Target, a lipid/polyisoprenoid-binding YceI-like domain protein from Pseudovibrio: MSSFNSLRAAGLLAVSLIVSTPALAMDWTVNSEKSSLSFETTQNGQPLTGTFGTWDAAISLDPNTPETGSIEATISTGSADTGNGQINGTLTSDAWFNSSAYPDAVFSSDEIVATTGNRYEARGTLTIRGISVPLTLPFTLSVEGDEAHATAQVALMRSSFEMGQDISADTVPDKVAVTLDLWATR

Starting design, a 66-residue minibinder: LEEFIREAYEEAQKMDPKNQKKFMKKLVKVDKEYQKAKKAGDKKKLAKVRKKFDKLMKKRFPFQWQ

Co-folded model of the target and the binder:
């Protein structure tokens, strides 16, 4: 019966992996506390507004060479908040966001261009409910030091994403107004 | 059901005029059928009226009515 208590000095060579995270020029970090993503519709002529409580964006953008940039925004559809828990539950249901199957809505840019003054376009694709639709997102951008402020307003058609298909446009319009107010730092 | 129909009348007052007119026409019909079925104690008719009411509310108040 031999003892297996051997004092083998296993020389653990601590190899320090130098993980170089290159500081990509003009990578922007969204300040979620200062930023908002909101939507507005109506039901029977009564306004209905809400926000998304959880979203972020991977942003690489040099304002002087926007064509080198990219945007990928990810929005938690289950984070929609109208101030009414019952309406929030409906918005996440199968006929609307279908958040159990499609937890995220995603915008991915293909091209970013300057237009006039401090205005830009992010041309890309918006995916909601697993349905991808081309979308051009015009936005304004101002940069002071290491802080950027972007604003955008777009109209989306809920029918493009098959949302609320059985509901007439008289009851709930096809057009949904979306407002982005984004603050980011570098 | 009776409480839901009362609430539906209250919500109708908040609608824009075009939607109010369309909704009230259907709601009054459902309410009349409810009152008849309730007075008769007709459980089968009450169930039918409940289904008609639910269908109406899903179409007109999709965010609140499942």
């Amino acid at each position: 019966m031999s003892s297996f208590n051997s004092l083998r000095a296993a020389g653990l060579l601590a190899v320090s992996l130098i993980v170089s995270t290159p500081a990509l020029a003009m990578d922007w970090t969204v300040n979620s506390e200062k930023s908002s993503l909101s939507f507005e519709t109506t039901q029977n002529g009564q306004p209905l507004t809400g926000t998304f409580g959880t979203w972020d964006a991977a942003i690489s953008l040099d304002p002087n060479t926007p064509e080198t940039g990219s945007i990928e925004a990810t929005i938690s559809t289950g984070s929609a908040d109208t101030g009414n828990g019952q309406i929030n539950g409906t918005l996440t249901s199968d006929a609307w966001f279908n958040s159990s199957a499609y937890p995220d809505a995603v915008f991915s840019s293909d091209e970013i261009v300057a237009t006039t003054g401090n205005r830009y376009e992010a041309r890309g694709t918006l995916t909601i409910r697993g349905i991808s639709v081309p979308l051009t997102l015009p936005f304004t951008l101002s940069v002071e030091g290491d802080e950027a402020h972007a604003t955008a307003q777009v109209a989306l058609m809920r029918s493009s994403f098959e949302m609320g298909q059985d509901i007439s446009a008289d009851t709930v319009p096809d057009k949904v107004a979306v407002t982005l107010d984004l603050w980011a730092t570098r | 059901l009776e409480e839901f129909i009362r609430e539906a009348y209250e919500e109708a007052q908040k609608m824009d005029p075009k939607n109010q007119k369309k909704f009230m026409k259907k709601l009054v019909k459902v309410d009349k059928e409810y009152q008849k079925a309730k007075k008769a104690g007709d459980k089968k008719k009450l169930a039918k009226v409940r289904k008609k009411f639910d269908k109406l509310m899903k179409k007109r108040f999709p965010f609140q009515w499942q």

The site on the target combines strand residues Gln43, Gln46 and Leu48, a turn at Asn44 and Gly45, helical residues Gln86, Ile87, Thr90 and Leu91, and loop residues Trp96, Ile167, Asp170, Thr171 and Val172. Every structure and outcome here is a computational prediction, not an assay result. All mutations are in the binder, and each mutant is compared with the reference, the best design up to that point.

## Mutant 1: F63Y

Phe63, in the binder's C-terminal loop, lies against target Thr41, Gln43, Leu48, Ile87, Leu91, Trp96 and Val172, while its backbone hydrogen-bonds to Gln43 and Thr90. F63Y is predicted to be neutral and is not kept. Tyrosine makes the same contacts, so this largely hydrophobic pocket seems to accept the hydroxyl without benefiting from it.

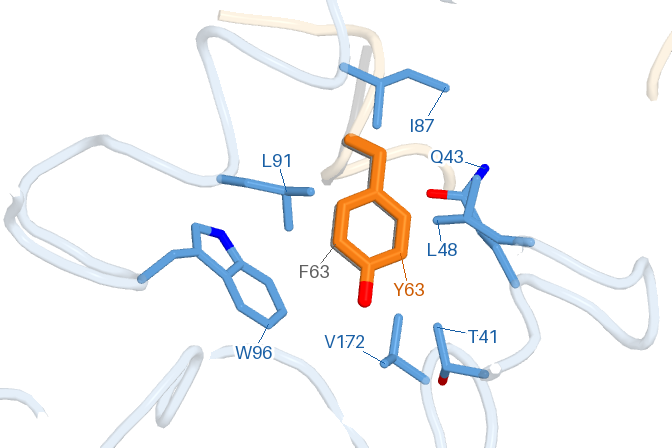
F63Y near target Leu48, Ile87 and Trp96, with the old side chain gray, the new one orange and target residues blue. These views use one predicted model apiece and draw its polar contacts as dashes; a bond that most other predictions lack is treated as absent in the text.

## Mutant 2: F63L

F63L puts a smaller, branched side chain in the same pocket. The mutant ranks lower and has no reliable placement on the target. In this sequence context, the ring's broad contact may be hard to spare.

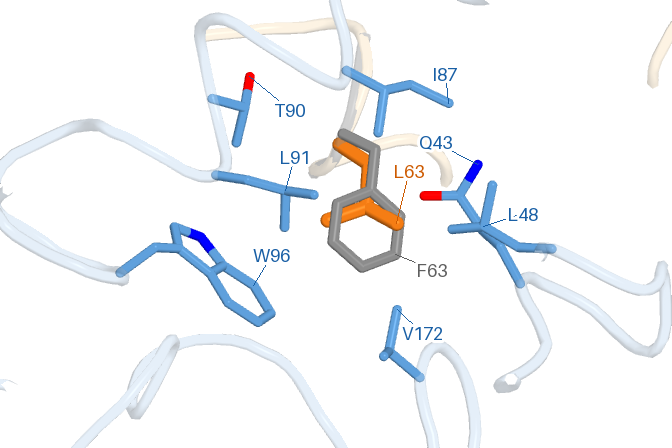
F63L with target Ile87, Trp96 and Val172.

## Mutant 3: N19S

N19S shortens a helix 2 residue that rests on target Asn44 and hydrogen-bonds to the Asp170 backbone. The ranking is essentially unchanged, and Asn19 stays. Serine only grazes those two residues. Binder Arg60 gains a hydrogen bond to Asn44, perhaps compensating, although binder Gln64 and Gln66 also lose contacts.

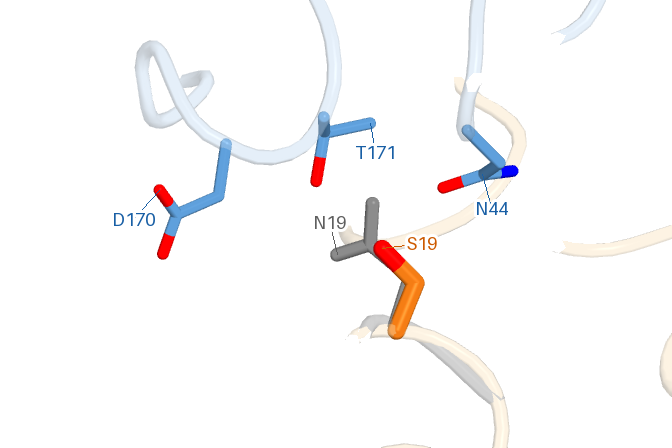
N19S beside target Asn44, Asp170 and Thr171.

## Mutant 4: K58R and F61H

Binder Lys58, in helix 3, hardly reaches target Ile167, and loop residue Phe61 leans on target Gln43. Together, K58R and F61H are predicted to diminish binding. No dependable pose emerges. A smaller, more polar ring might support the loop less well, but the two effects cannot be separated.

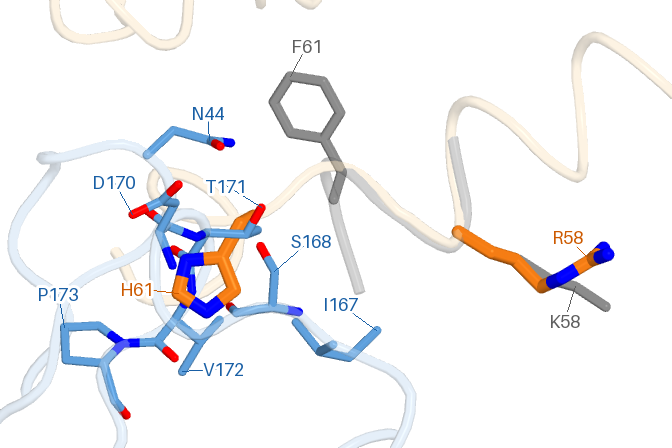
F61H and K58R, laid onto the reference pose, near target Asn44, Ile167 and Thr171.

## Mutant 5: K22R and P62A

K22R alters a helix 2 residue that forms a salt bridge with target Asp170, and P62A replaces a loop proline nestled against target Gln43, Ile167 and Thr171. This pair scores below the reference, with an uncertain binding mode. Since arginine preserves the charge, the loss of proline's rigidity and packing is the likelier cause, though unproven.

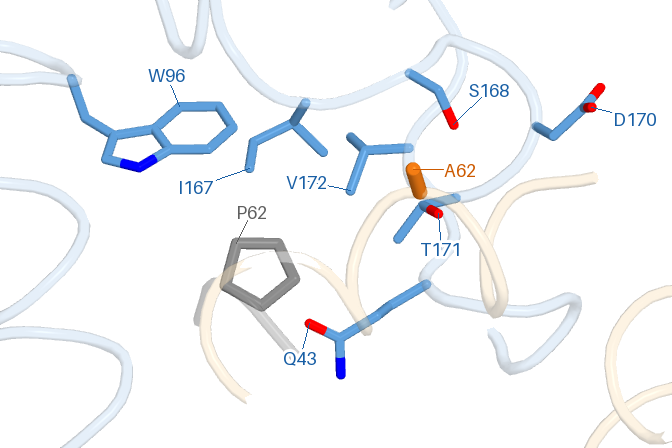
P62A, laid onto the reference pose, near target Gln43, Ile167 and Thr171.

## Mutant 6: F63Q

F63Q exchanges the ring among target Leu48, Ile87, Leu91 and Trp96 for an amide. The change is predicted to be deleterious, and the complex cannot be modelled with confidence. Glutamine would probably pay to shed water while finding few polar partners in the pocket.

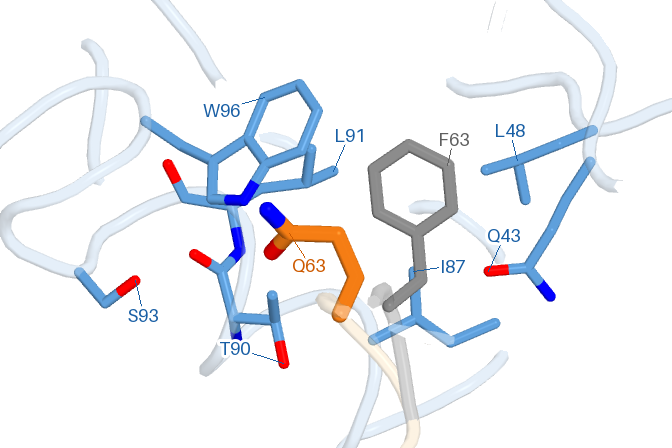
F63Q, laid onto the reference pose, among target Leu48, Ile87 and Trp96.

## Mutant 7: P62L and Q66Y

P62L replaces the proline next to target Ile167 and Thr171, while Q66Y replaces the terminal glutamine that hydrogen-bonds to target Thr90. The mutant ranks worse and lacks a convincing pose. Leucine is hydrophobic but cannot constrain the backbone as proline does, which may matter, though Tyr66 could also contribute.

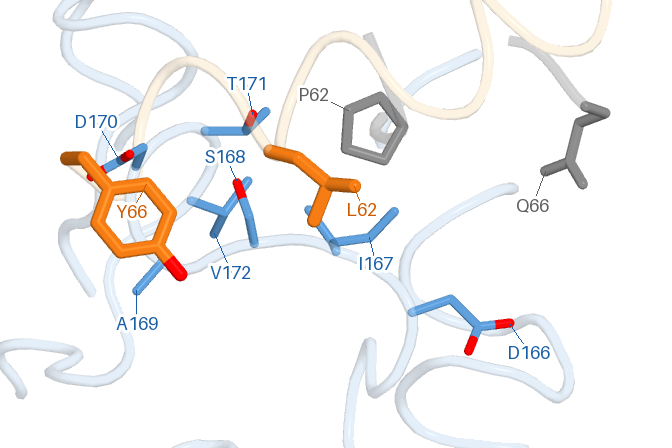
P62L and Q66Y, laid onto the reference pose, with target Ile167, Asp170 and Thr171.

## Mutant 8: F61Y and P62W

F61Y adds a hydroxyl to the ring on target Gln43, and P62W puts a large indole where proline meets Gln43, Ile167 and Thr171. The reference scores above this mutant, whose placement is unresolved. Tryptophan may crowd the site or reshape the loop, but its effect is not isolated.

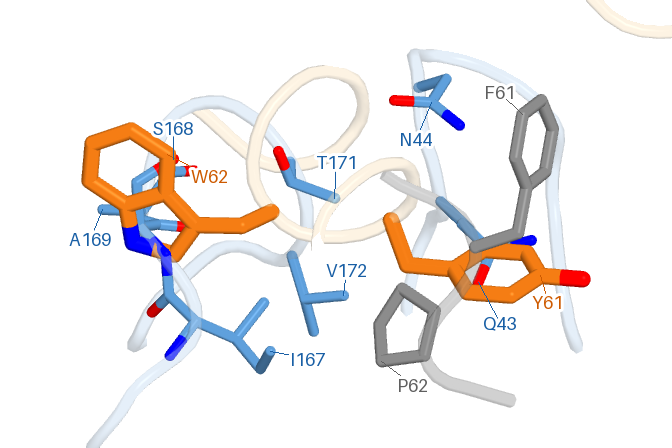
P62W and F61Y, laid onto the reference pose, near target Gln43, Asn44 and Ile167.

## Mutant 9: D16N and Q64N

Asp16, in the loop after binder helix 1, pairs backbone to backbone with target Asn44 and hydrogen-bonds to the Gly45 backbone. Binder Gln64 hydrogen-bonds to target Gln43 and Gln86 and touches Ile87. D16N with Q64N is predicted to boost binding and becomes the reference.

Asn64 preserves the glutamine's contacts. Asn16 keeps the backbone pairing, moves its other hydrogen bond to the Asn44 backbone and lies against Asn44 and Gly45. Binder Asn19 gains a hydrogen bond to Asn44 and Arg60 one to Thr171, while Gln66 releases Thr90. A neutral amide, able to donate as well as accept, may suit this turn better than a carboxylate, but credit belongs to the pair.

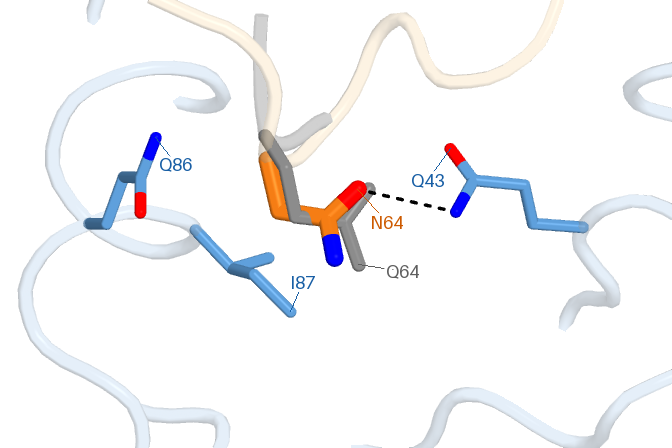
Q64N with target Gln43, Gln86 and Ile87.

## Mutant 10: N16D and F63L

N16D restores the charge beside target Asn44 and Gly45, and F63L shrinks the ring in the Trp96 pocket. The mutant ranks far lower. Leu63 still reaches target Gln43, Ile87, Trp96 and Val172, but not Thr41, Leu48 or Leu91. Asp16 bonds to Gly45 again, and the recently gained hydrogen bonds of binder Asn19 and Arg60 vanish. Thinning both patches at once may explain the drop.

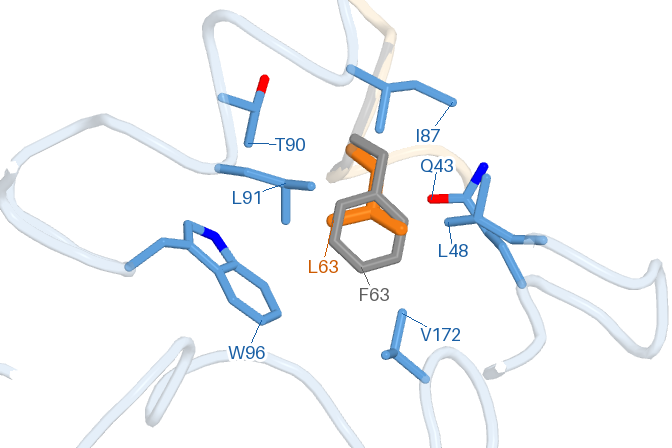
F63L among target Leu48, Ile87, Leu91 and Trp96.

## Mutant 11: Q13E and R60F

Gln13, in binder helix 1, has no lasting target contact. Arg60, in helix 3, packs against target Asn44 and bonds to it through its backbone, forms a salt bridge with Asp170 and hydrogen-bonds to Thr171. Q13E plus R60F ranks higher, and both mutations carry forward.

Glu13 stays off the interface, and Phe60 retains only the backbone bond. Binder Asn16 loses one bond to Asn44, but Lys18 and Asn19 now press against Asp170, and Asn19 hydrogen-bonds to Thr171. Removing arginine may let helix 2 settle against that target loop, though Glu13 could contribute indirectly.

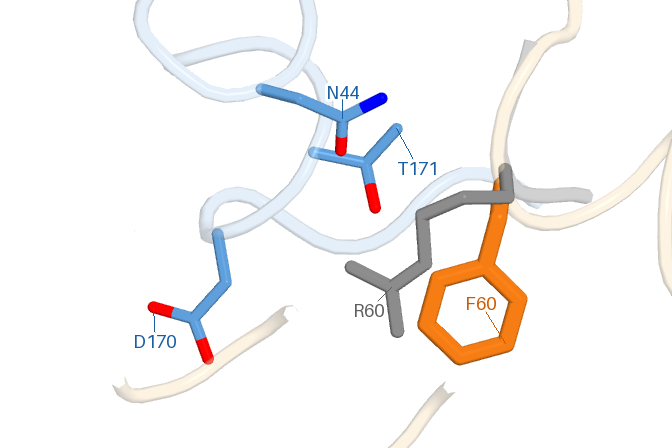
R60F near target Asn44, Asp170 and Thr171.

## Mutant 12: N16L and N19Q

N16L replaces the residue paired with the target's Asn44 backbone. N19Q lengthens the amide that hydrogen-bonds to target Asn44 and Thr171 and touches Asp170. The combination is predicted to be strongly deleterious. Gln19 keeps those contacts, but Leu16 loses the backbone pairing and touches only Gly45, while binder Lys18 loses its salt bridge to Asp170. Leucine may fit the loop's geometry poorly, or the longer glutamine may displace its neighbors.

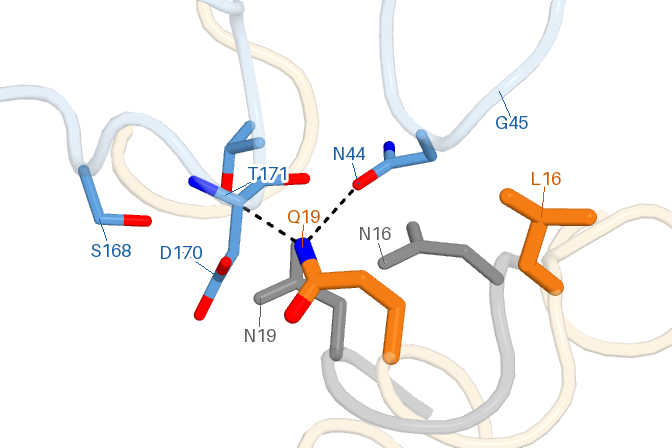
N19Q and N16L near target Asn44, Gly45 and Asp170.

## Mutant 13: F61Y and F63V

F61Y modifies a ring that now only brushes target Gln43 and Asn44, and F63V shortens the side chain against target Leu48, Ile87, Leu91, Trp96 and Val172. The mutant scores far below the reference and yields no trustworthy pose. Valine may be too short for the pocket, although Tyr61 has now appeared in two lower-ranking pairs.

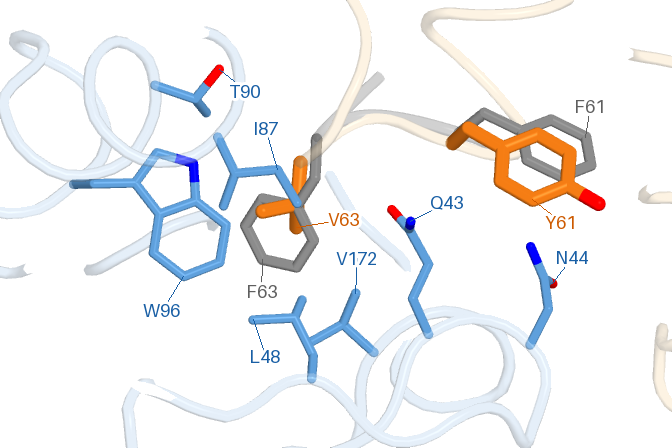
F63V and F61Y with target Gln43, Ile87 and Trp96.

## Mutant 14: N19G and F60L

N19G removes the side chain bridging target Asn44 and Thr171, and F60L changes a residue that bonds to Asn44 through its backbone. Predicted binding diminishes sharply, and the docking is uncertain. Serine was tolerated at position 19 earlier, but asparagine has since gained bonds, and glycine may also loosen helix 2. The share due to Leu60 is unknown.

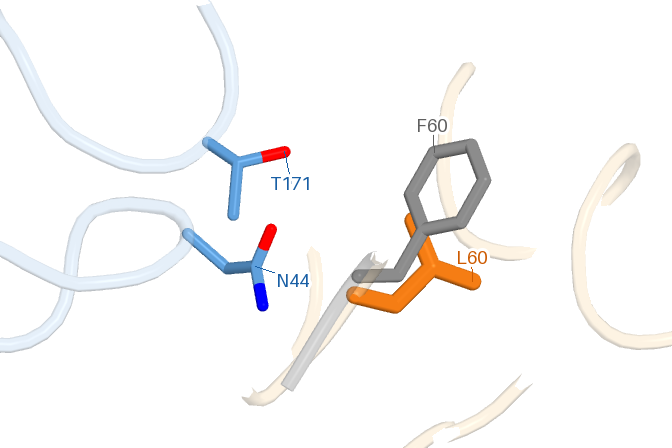
F60L near target Asn44 and Thr171.

## Mutant 15: F61L and P62G

F61L replaces the ring skimming target Gln43 and Asn44, while P62G removes the proline against Gln43, Ile167 and Thr171. This mutant ranks much worse, without a well-defined pose. Glycine offers little to pack with and probably leaves the loop too mobile, although Leu61 may add to the loss.

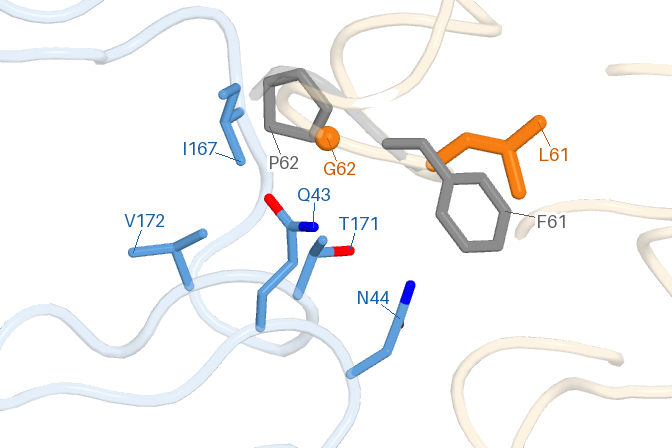
P62G and F61L with target Gln43, Ile167 and Thr171.

## Mutant 16: F63L

F63L again replaces the ring contacting target Gln43, Leu48, Ile87, Leu91, Trp96 and Val172, now with Glu13, Asn16, Phe60 and Asn64 in the binder. Here it is predicted to be beneficial and is adopted.

Leu63 gives up Leu48 and Leu91, but its backbone bonds to Thr90 as well as Gln43. Binder Asn16 gains a hydrogen bond to the Asp170 backbone, and Asn64 trades its Gln86 bond for contact with Ile87. Both earlier leucine mutants had Gln13, Asp16 and Arg60, so the smaller side chain may help only once the rest of the interface is seated differently. The contacts alone do not fully explain the reversal.

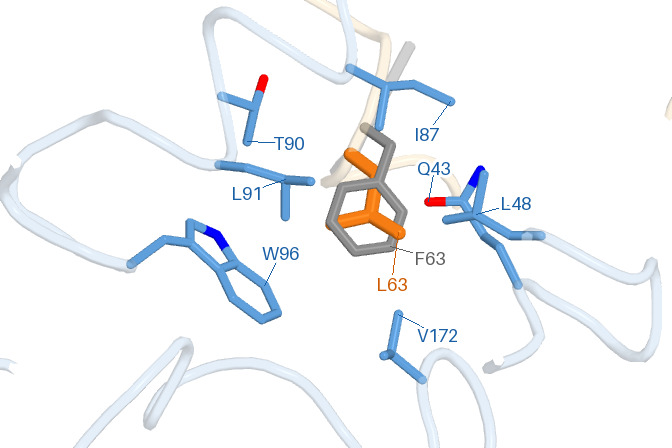
F63L with target Gln43, Ile87, Thr90 and Trp96.

## The resulting design

Mutant 16 is the best overall. It carries Q13E, D16N, R60F, F63L and Q64N, ranks far above the start and has a confidently predicted interface.

Final sequence: LEEFIREAYEEAEKMNPKNQKKFMKKLVKVDKEYQKAKKAGDKKKLAKVRKKFDKLMKKFFPLNWQ

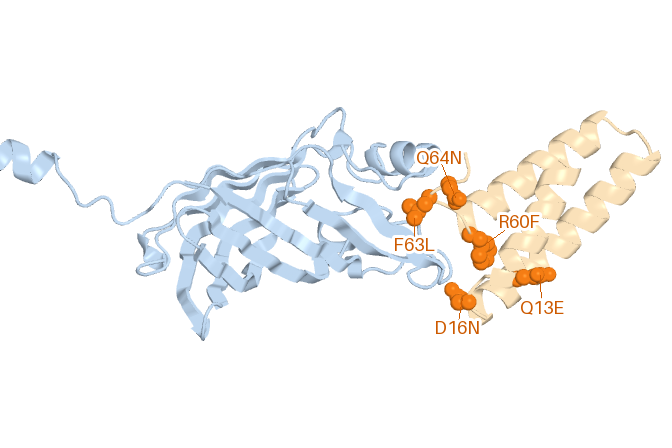
The final complex, with the target pale blue, the binder pale orange and side chains that differ from the start as orange spheres.

## What this target wants

The predictions favor a binder that holds two neighboring patches. At the polar patch of target Asn44, Asp170 and Thr171, they favor asparagines at binder positions 16 and 19, Lys18 against Asp170, and backbone hydrogen bonds from positions 16 and 60 to Asn44. Arginine's salt bridge at position 60 appears dispensable.

At the pocket formed by target Ile87, Trp96 and Val172, they favor a sizeable hydrophobic residue at binder position 63. Phenylalanine or tyrosine serves in the starting context, and leucine is preferred only in the final one. Beside it, Pro62 covers target Ile167 and Thr171, and an amide at position 64 hydrogen-bonds to Gln43.

The predictions disfavor glutamine at position 63. Every replacement of Phe61 or Pro62 also ranks lower, as do Val63, Leu16 and Gly19, though each of these was tested only alongside another mutation.